# Antibody Fv variants against a Culex putative farnesoic acid O-methyl transferase

The binder, an antibody Fv, covers a surface of strands and loops on a putative farnesoic acid O-methyl transferase from Culex, where aromatic side chains lie among small polar ones. All structures and changes in binding described here come from computation, not measurement.

Target, possibly a single domain: MFLRIVLLAVAVGAYPGGYLIDNEFEVTSGCQQLNANIGYNADHPYYGMGQFRNVEIENGTTRMRMGVLGDRNAYIRLAPTSRPYSSTLMHEIVISHTINCETYLQRYVRTAPNSFYSHEWFKKINTMDWMSSYAPLMFTVEITKAGRVTVTRDYHSVPFIDETDSTVSTDYIGFVNWATNERVIFFVDCPLKE

Starting design: VH: QVQLVQSGAEVKKPGASVKVSCRASGYDFTGEPLHWVRQAPGQGLEWMGWSHLKDGKTNYTQKFQGRVTLTTDTSINTAYMELSRLRPDDTAVYYCARMSLFPSPDDEEDPWGQGTLVTVSS VL: QSVLTQPPSASGSPGQSVTISCTGTSNDVDRVYFYSWYQHHPGKAPKLMIYEAPYRASGVPDRFSGSKSGNTASLTVSGLQAEDEADYYCNSTEKKGRLVFGGGTKLTVL

Co-folded model of the target and the binder:
Amino acid sequence: MFLRIVLLAVAVGAYPGGYLIDNEFEVTSGCQQLNANIGYNADHPYYGMGQFRNVEIENGTTRMRMGVLGDRNAYIRLAPTSRPYSSTLMHEIVISHTINCETYLQRYVRTAPNSFYSHEWFKKINTMDWMSSYAPLMFTVEITKAGRVTVTRDYHSVPFIDETDSTVSTDYIGFVNWATNERVIFFVDCPLKE
Amino acid sequence: QVQLVQSGAEVKKPGASVKVSCRASGYDFTGEPLHWVRQAPGQGLEWMGWSHLKDGKTNYTQKFQGRVTLTTDTSINTAYMELSRLRPDDTAVYYCARMSLFPSPDDEEDPWGQGTLVTVSS
Amino acid sequence: QSVLTQPPSASGSPGQSVTISCTGTSNDVDRVYFYSWYQHHPGKAPKLMIYEAPYRASGVPDRFSGSKSGNTASLTVSGLQAEDEADYYCNSTEKKGRLVFGGGTKLTVL
Repeated sequence: MFLRIVLLAVAVGAYPGGYLIDNEFEVTSGCQQLNANIGYNADHPYYGMGQFRNVEIENGTTRMRMGVLGDRNAYIRLAPTSRPYSSTLMHEIVISHTINCETYLQRYVRTAPNSFYSHEWFKKINTMDWMSSYAPLMFTVEITKAGRVTVTRDYHSVPFIDETDSTVSTDYIGFVNWATNERVIFFVDCPLKE
Repeated sequence: QVQLVQSGAEVKKPGASVKVSCRASGYDFTGEPLHWVRQAPGQGLEWMGWSHLKDGKTNYTQKFQGRVTLTTDTSINTAYMELSRLRPDDTAVYYCARMSLFPSPDDEEDPWGQGTLVTVSS
Repeated sequence: QSVLTQPPSASGSPGQSVTISCTGTSNDVDRVYFYSWYQHHPGKAPKLMIYEAPYRASGVPDRFSGSKSGNTASLTVSGLQAEDEADYYCNSTEKKGRLVFGGGTKLTVL
């Protein structure tokens, strides 16, 4: 384990001989915080997209900035209803799934909190070491009217997820962790960058 | 706890059909696909297909397409596997199983039925 | 359809370690195998031991371990005991909830 030295940045006059260091959580300024700790197959709440103040909808394109804090296993569900248990086609952004840290878009037909069928997935990438308990991974989800889903890290121009599925819904969103002993903190409704 | 109890052993002649039942007990048993797996004598496990009890949706391997029918009676929490036009090489132990597609550490163990021996002989 | 290849047999003495391999043969460059391992004693239902290698199913002793490298999964049984004598099947999930099993490995405890 390598020791990471964090230099604390302070304003002039606050500390004698002080250093200015970056606050790795400054990027979450203005976000709301949600702790996901009930596990993948629990009955998670789904939030209506219209309740977020910083989500931008322009010409049918939805843009949402958010972040995740934890070692791995973050899941963002996109559903057409707040209780998608009536054989409901829905989508899920998977970030750093299991020790292999696979990241992809998937879809399925959900029938209960703990059940779905017709599981499909899109191209998988490896995101080893992207998620951390020490600094949030910040990104923007963009979903066009035609169903193009892109997920792009802060300060990057090339999305790490770029998939098209005309069946995707932006009506409701859920934030999910894997195991009850592996909490993920979601930073949601973040002010958009640029 | 979810438990799966299958019907008893059957002896059939070639050309006949067999219908194996799998009764589930416990809540939420219809929320996952129910899988059917067989093992012929001296052979490995062979996946046949799944059915989703709540919706009646099914998916079979190509080998069994046209010969296998998976049905449900939700009023008694029971799934059925019917295999038609039986041949002697259909002699096997047939299992029903709940098999989560996306398991997590907090999930309870997915149950298997005890197995149903089907013997096809003249 | 994918094929999962296992050795037909493996053996070890009590207290030793045995490793069973399982190799997927798909040429799809984007295919990722989600490996699970089942233990099957004759006359009983199969029992899930390892899922999404390396995760152990509930109640499985930690002397059972799984790993994966590329298209090959491995099941290792350390501290081998007589009760470990069984058939072992690897399994992978395909799209639309379809499953494939390996041919099985008969583990003999000498």

Heavy- and light-chain residues carry the prefixes H: and L:, target residues have none, and numbering is sequential along each chain. Each variant is built on and compared with the reference, the best design so far.

## H:Glu32→Asp, H:Pro33→Phe, H:His52→Arg and L:Glu94→Ile

In CDR-H1, H:Glu32 rests on Ser115 and H:Pro33 grazes Phe116 and Tyr117. H:His52 in CDR-H2 hydrogen-bonds to Thr111 and lies against Tyr117, while L:Glu94 in CDR-L3 skims Trp121.

Carrying these edits, the binder is predicted to bind far worse than the reference. No reliable pose emerges. The larger phenylalanine and arginine may crowd Tyr117, but no single edit can be blamed.

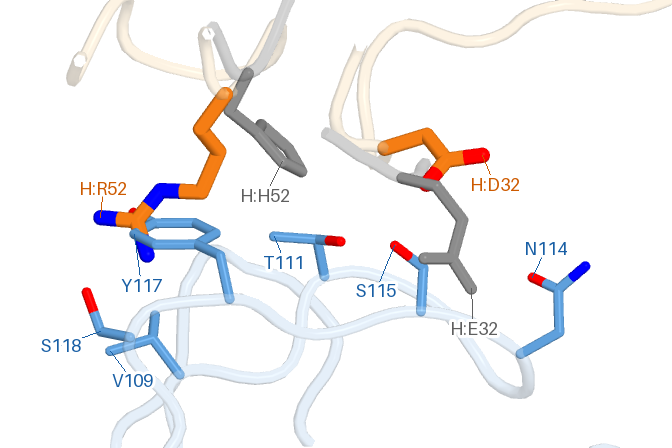
H:His52→Arg and H:Glu32→Asp, laid onto the reference pose near Thr111, Ser115 and Tyr117, with old side chains gray, new ones orange and target residues blue. The close-ups each come from a single predicted structure, whose polar contacts are dashed; the text counts only contacts that most of the models share.

## H:Ser104→Arg, H:Asp106→Asn, L:Pro54→Phe and L:Tyr55→Phe

In CDR-H3, H:Ser104 contacts Trp178, and H:Asp106 lies against Ala179 and hydrogen-bonds to Thr180. In CDR-L2, L:Pro54 touches Ile99 and L:Tyr55 touches Thr98.

In this variant, predicted recognition of the target is far poorer than in the reference. Its placement is uncertain, so new contacts cannot be assigned. Arginine may be too large beside Trp178, and asparagine may accept hydrogen bonds from Thr180 less well.

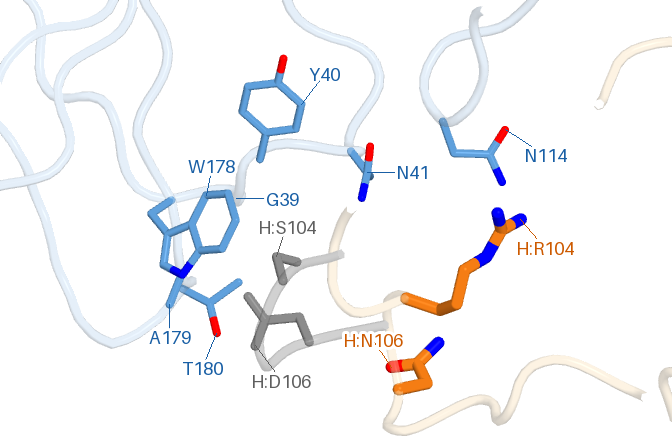
H:Asp106→Asn and H:Ser104→Arg, laid onto the reference pose near Trp178, Ala179 and Thr180.

## H:Gly31→Tyr, H:Phe102→Ser, H:Ser104→Tyr and L:Ala53→Tyr

The H:Gly31 backbone hydrogen-bonds to Thr111 and Ser115. H:Phe102 sits among Tyr40, His97, Phe116, His119 and Trp178, H:Ser104 adjoins Trp178, and L:Ala53 has no steady contact.

With these edits, binding is expected to fall far below that of the reference, and the model finds no dependable pose. Serine would leave the aromatic pocket largely empty, although the added tyrosines could also interfere.

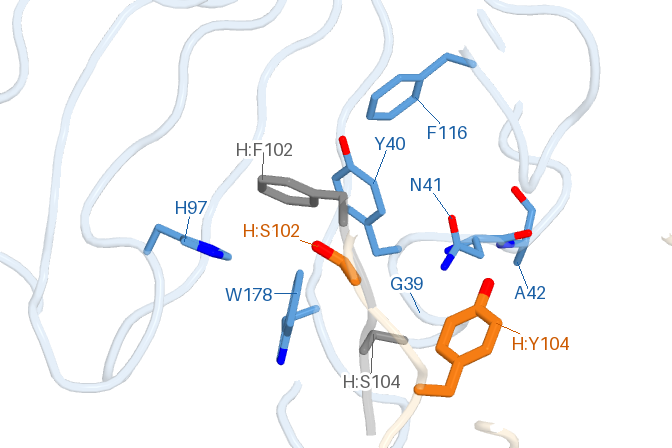
H:Ser104→Tyr and H:Phe102→Ser, laid onto the reference pose near Tyr40, His97, Phe116 and Trp178.

## L:Tyr33→His

L:Tyr33, in CDR-L1, makes no lasting contact with the target.

Set against the reference for predicted binding, the variant has the advantage and becomes the new reference. Histidine hydrogen-bonds to Tyr104 and Lys124 and packs against Tyr104 and Trp121. H:Phe102 also reaches Tyr75, while L:Val32 loses its packing on Lys124 and L:Phe34 on Trp121. The smaller ring, able to donate and accept hydrogen bonds, probably fits this partly polar patch better.

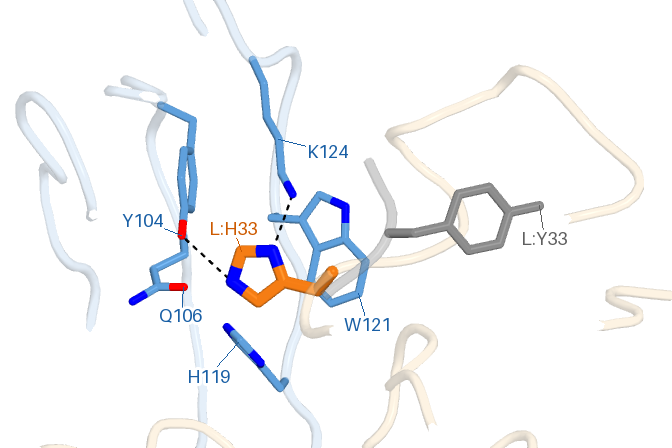
L:Tyr33→His near Tyr104, Trp121 and Lys124, with the earlier binder laid onto the new pose.

## H:Lys57→Val and L:Thr93→Glu

H:Lys57 in CDR-H2 lies against Tyr117, and L:Thr93 in CDR-L3 only brushes Trp121.

Compared with the reference, predicted binding is far stronger, and both edits are carried forward. Valine keeps the Tyr117 contact, while glutamate hydrogen-bonds to His119 and packs against His119 and Trp121. CDR-L2 gains hydrogen bonds to Ile99 and Asn100. The longer polar side chain plausibly bridges a gap that threonine could not, though valine's compact nonpolar surface may contribute too.

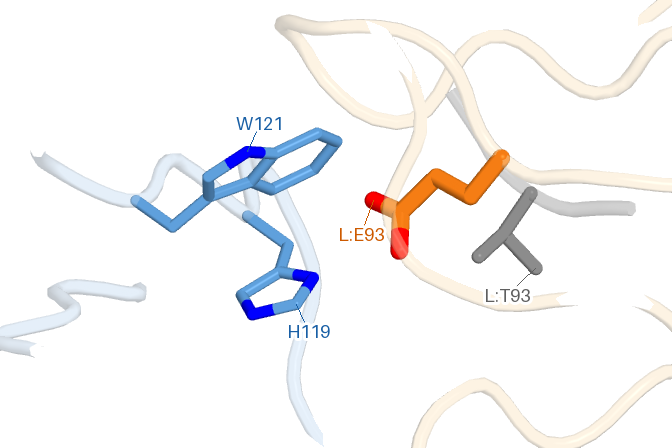
L:Thr93→Glu beside His119 and Trp121.

## H:Gly31→Asp, H:Glu32→Phe, L:Val32→Leu and L:Tyr35→Val

The H:Gly31 backbone bonds to Thr111, and H:Glu32 hydrogen-bonds to Asn114 and touches Ser115. L:Val32 grazes Trp121 and Lys124, and L:Tyr35 has no steady partner.

Carrying these edits, the binder is predicted to bind better than the reference, which it replaces. H:Asp31 touches Ala112 and bonds through its backbone to Thr111 and Ser115, while H:Phe32 covers Asn114 and Ser115. Neither new light-chain residue makes steady contact, although neighboring L:His33 gains a hydrogen bond to Trp121 and loses packing on Tyr104 and His119. Fuller CDR-H1 packing is a possible explanation, but the edits are not separated.

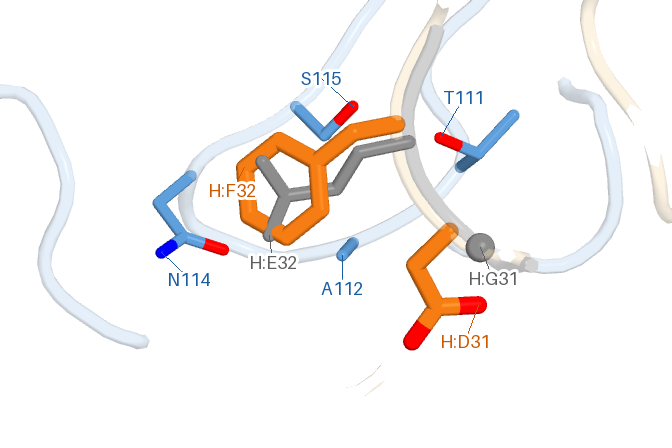
H:Gly31→Asp and H:Glu32→Phe beside Thr111, Ala112, Asn114 and Ser115.

## H:Asp107→Glu and L:Glu94→Leu

H:Asp107 in CDR-H3 hydrogen-bonds to Asn41, while L:Glu94 only skims His119 and Trp121.

In this variant, modelled recognition is poorer than in the reference. H:Glu107 touches Asn41 without the hydrogen bond, and L:Leu94 remains peripheral. The H:Pro103 backbone bond and H:Ser104 packing at Trp178 also disappear. The extra methylene may misplace the carboxylate and shift the loop.

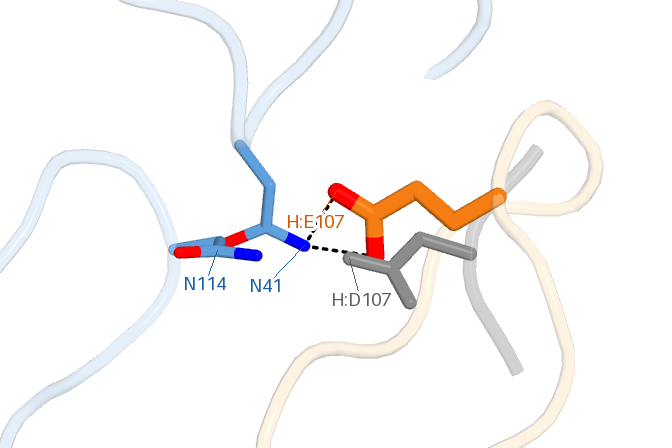
H:Asp107→Glu beside Asn41 and Asn114.

## H:Leu101→Tyr

H:Leu101, in CDR-H3, rests against Ser115 and Phe116.

With tyrosine here, binding is expected to stay about level with the reference, which is retained. The ring contacts Phe116 but not Ser115, suggesting that extra bulk is tolerated without adding useful packing.

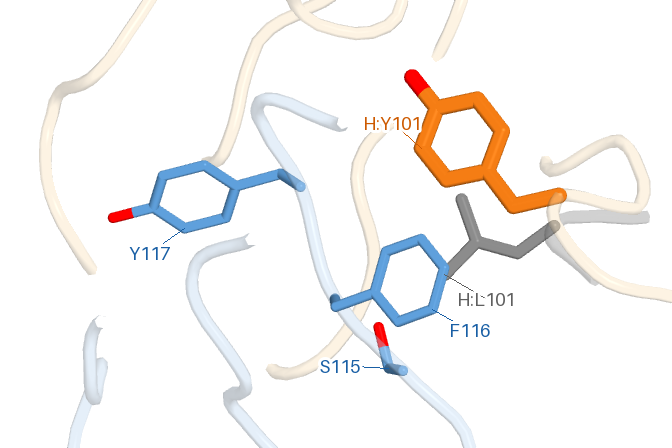
H:Leu101→Tyr beside Ser115, Phe116 and Tyr117.

## L:Glu52→Gln and L:Glu93→Gln

L:Glu52 hydrogen-bonds to His97 and touches Thr98. L:Glu93 hydrogen-bonds to His119 and packs against it and Trp121.

The predicted comparison with the reference is roughly a tie, and the glutamates stay. Both glutamines keep the histidine hydrogen bonds, though their packing on Thr98 and His119 lapses. Reach and hydrogen bonding thus appear to matter more than charge.

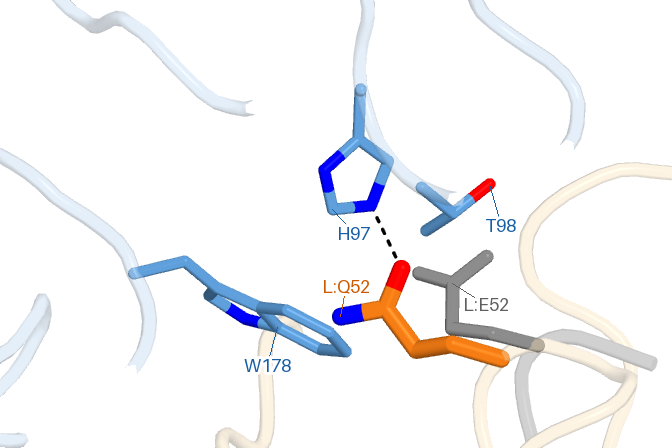
L:Glu52→Gln beside His97, Thr98 and Trp178.

## H:Phe102→Tyr and H:Pro105→Leu

H:Phe102 is enclosed by Tyr40, Tyr75, His97, Phe116 and His119, and its backbone bonds to Asn41. H:Pro105 lies on Trp178 and Ala179.

Against the reference, predicted binding is weaker. Tyrosine exchanges Tyr75 and His119 for Trp178, leucine makes no steady contact, and the H:Pro103 bond to Trp178 is lost. Either the added hydroxyl or the removal of proline's rigid ring could unsettle CDR-H3.

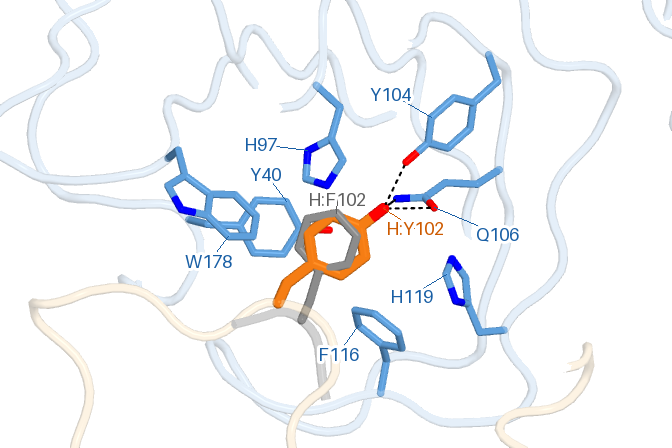
H:Phe102→Tyr among Tyr40, His97, Phe116, His119 and Trp178.

## H:Phe102→Leu and H:Pro105→Ser

In the reference, H:Phe102 fills its aromatic pocket and H:Pro105 covers Trp178 and Ala179.

Carrying this pair, the binder is predicted to bind worse than the reference. Leucine reaches Trp178 but misses Tyr75 and His97, serine only grazes Ala179, and the H:Pro103 bond is again absent. A less well-filled pocket and a more flexible loop are both plausible causes.

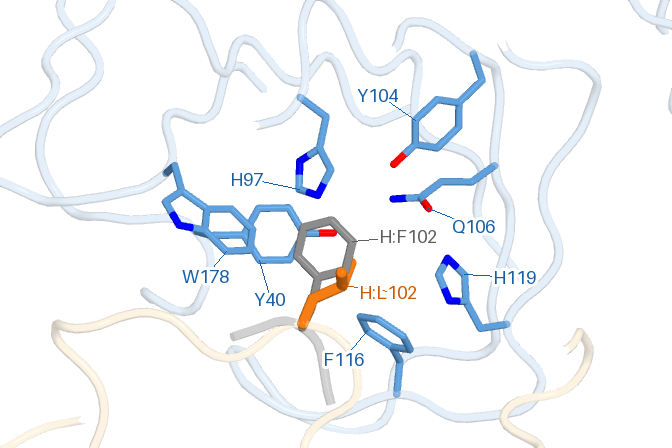
H:Phe102→Leu among Tyr40, His97, Phe116, His119 and Trp178.

## L:Pro54→Ile and L:Glu94→Leu

L:Pro54 rests on Ile99, and L:Glu94 lies at the fringe of His119 and Trp121.

In this variant, predicted recognition about equals that of the reference, which stands. Isoleucine preserves the nonpolar contact with Ile99, and leucine just brushes Trp121. L:Arg31 gains a salt bridge to Glu102, while the L:Ala53 bond to Asn100 is lost. The apparent tolerance of L:Leu94 points to H:Asp107→Glu as the likelier cause of the earlier decline when those two were paired.

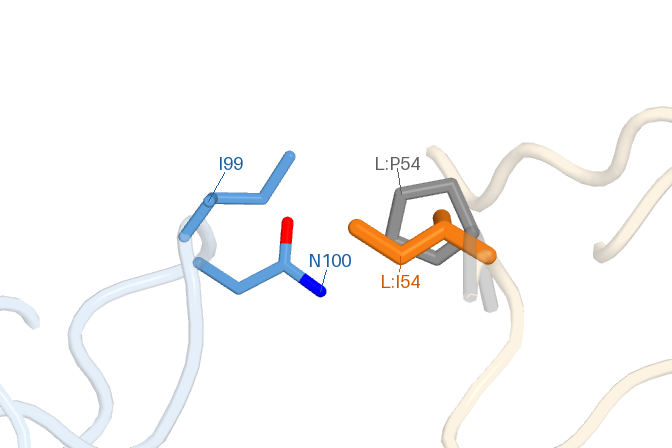
L:Pro54→Ile beside Ile99 and Asn100.

## H:Pro105→Ser and L:Phe34→Leu

H:Pro105 contacts Trp178 and Ala179, while L:Phe34 in CDR-L1 packs among Tyr104, His119, Trp121 and Lys124.

With both replaced, binding is expected to decrease relative to the reference. Serine has no steady partner, leucine only skims His97 and His119, and the H:Pro103 bond is lost. Each edit removes a well-packed ring, so both may contribute.

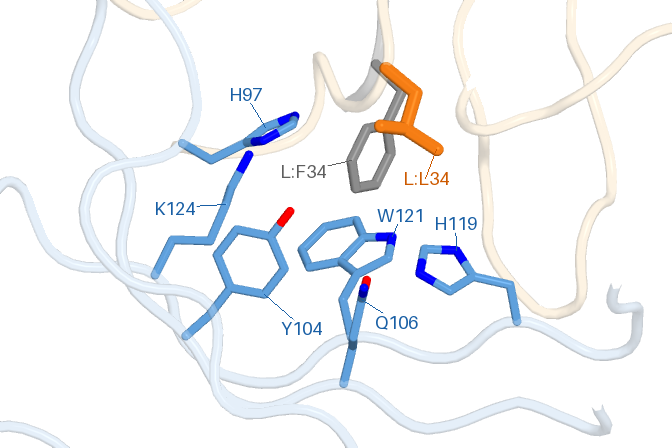
L:Phe34→Leu near Tyr104, His119, Trp121 and Lys124.

## L:Tyr55→His

L:Tyr55 touches Thr98, Ile99 and Trp178 and hydrogen-bonds to the Ile99 backbone.

In predicted binding, neither variant nor reference has a clear advantage, and tyrosine is kept. Histidine retains only the Trp178 contact. The contacts do not explain the tie, unless those lost contribute little.

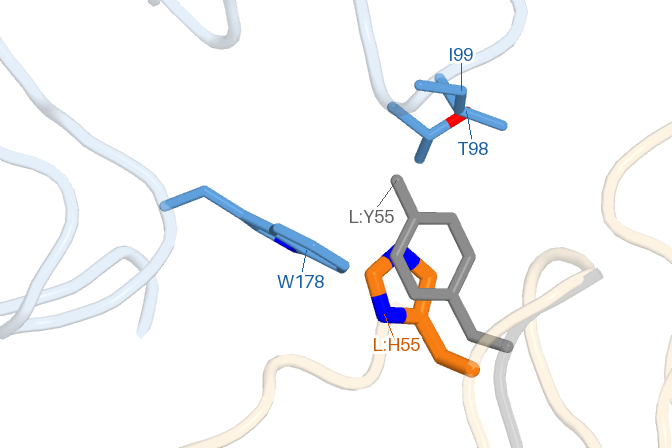
L:Tyr55→His beside Thr98, Ile99 and Trp178.

## L:Tyr51→Trp

L:Tyr51, a framework residue, lies against Trp178.

Variant and reference are roughly equivalent in predicted binding, and the reference is unchanged. Tryptophan meets the same partner and no other, so its larger ring probably buries little additional surface.

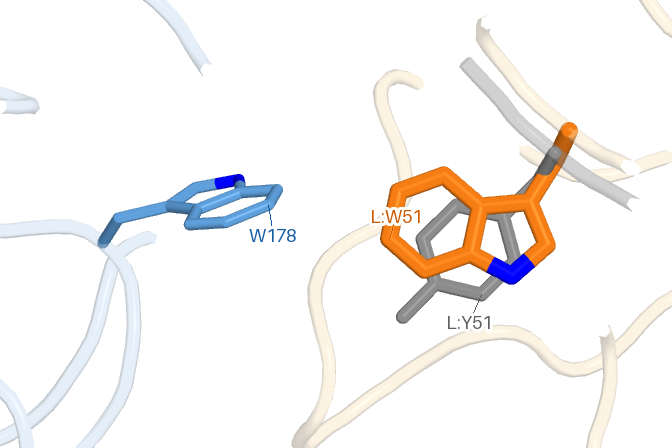
L:Tyr51→Trp beside Trp178.

## H:Phe102→Tyr

This edit, now made alone, adds a hydroxyl to the ring surrounded by Tyr40, Tyr75, His97, Phe116 and His119.

Carrying it, the binder is predicted to bind worse than the reference. Tyrosine hydrogen-bonds to Tyr104 and Gln106 but trades Tyr75 for Trp178. The H:Pro103 bond to Trp178 and the L:His33 bond to Trp121 disappear. Accommodating the hydroxyl may displace the loop at a cost that the new bonds do not repay.

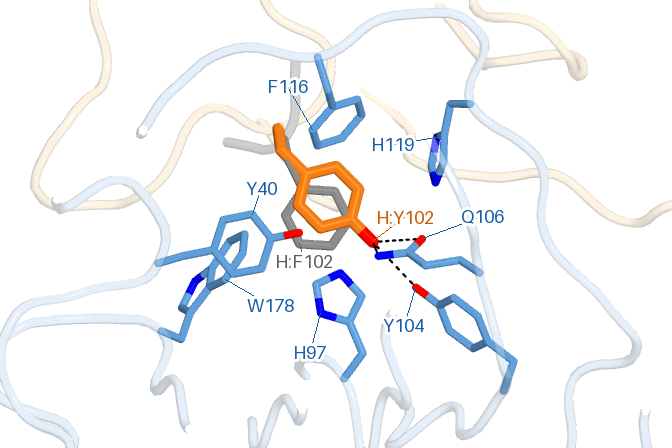
H:Phe102→Tyr near Tyr40, His97, Tyr104, Gln106 and Phe116.

## H:Asp55→Glu

H:Asp55, in CDR-H2, hydrogen-bonds to Ser87 and Tyr117 and packs against the latter.

In this variant, modelled recognition is about equal to that of the reference, so aspartate remains. Glutamate keeps the Ser87 bond and packs against Thr111 and Tyr117, but no longer hydrogen-bonds to Tyr117. Added packing may offset the lost bond.

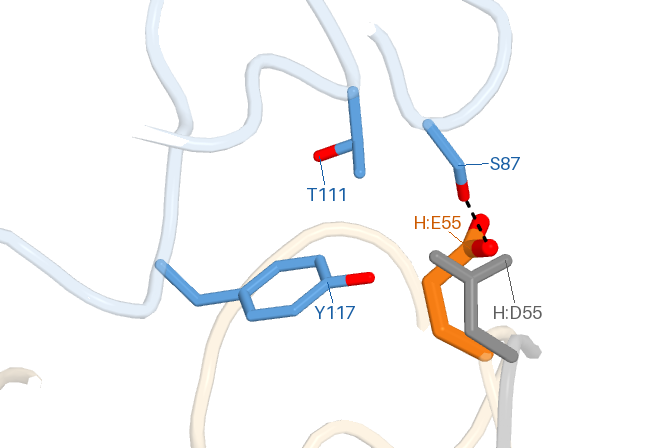
H:Asp55→Glu beside Ser87, Thr111 and Tyr117.

## The final design

The best design carries H:Gly31→Asp, H:Glu32→Phe, H:Lys57→Val, L:Val32→Leu, L:Tyr33→His, L:Tyr35→Val and L:Thr93→Glu. It is predicted to bind far better than the starting design, with a confidently modelled interface.

Final design: VH: QVQLVQSGAEVKKPGASVKVSCRASGYDFTDFPLHWVRQAPGQGLEWMGWSHLKDGVTNYTQKFQGRVTLTTDTSINTAYMELSRLRPDDTAVYYCARMSLFPSPDDEEDPWGQGTLVTVSS VL: QSVLTQPPSASGSPGQSVTISCTGTSNDVDRLHFVSWYQHHPGKAPKLMIYEAPYRASGVPDRFSGSKSGNTASLTVSGLQAEDEADYYCNSEEKKGRLVFGGGTKLTVL

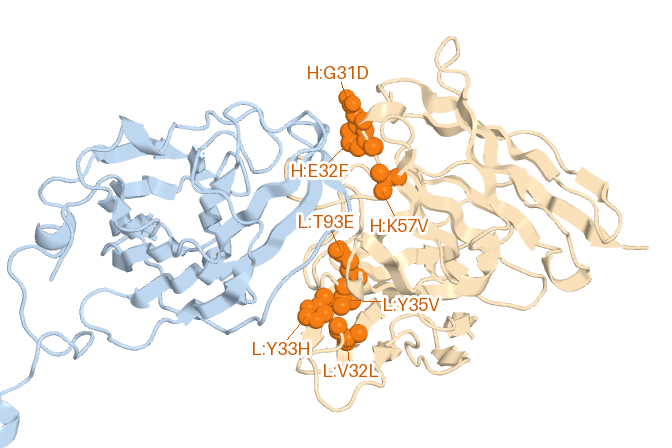
The whole final complex, with the target pale blue, the binder pale orange and side chains that differ from the start shown as orange spheres.

## What the target favors

The predictions favor keeping CDR-H3 intact, with phenylalanine at H:102 in the aromatic pocket, small H:Ser104 and rigid H:Pro105 against Trp178, and aspartates at H:106 and H:107 for Thr180 and Asn41. Only the preference for phenylalanine over tyrosine is tested in isolation. The H:Pro103 backbone bond to Trp178 is lost in every variant with poorer predicted binding that still yields a pose.

Around Tyr104, His119, Trp121 and Lys124, they favor histidine at L:33, an aromatic ring at L:34 and a long hydrogen-bonding side chain, glutamate or glutamine, at L:93. Along Thr111 to Tyr117, the favored combination is H:Asp31, H:Phe32 and H:Val57, with H:Pro33 and H:His52 preserved. H:55, H:101, L:51, L:52, L:54, L:55 and L:94 appear to tolerate modest substitutions without gain.

The predictions argue against adding a hydroxyl to H:Phe102, shrinking the well-packed rings, lengthening H:Asp107, or introducing several bulky side chains at once where the fit is already close.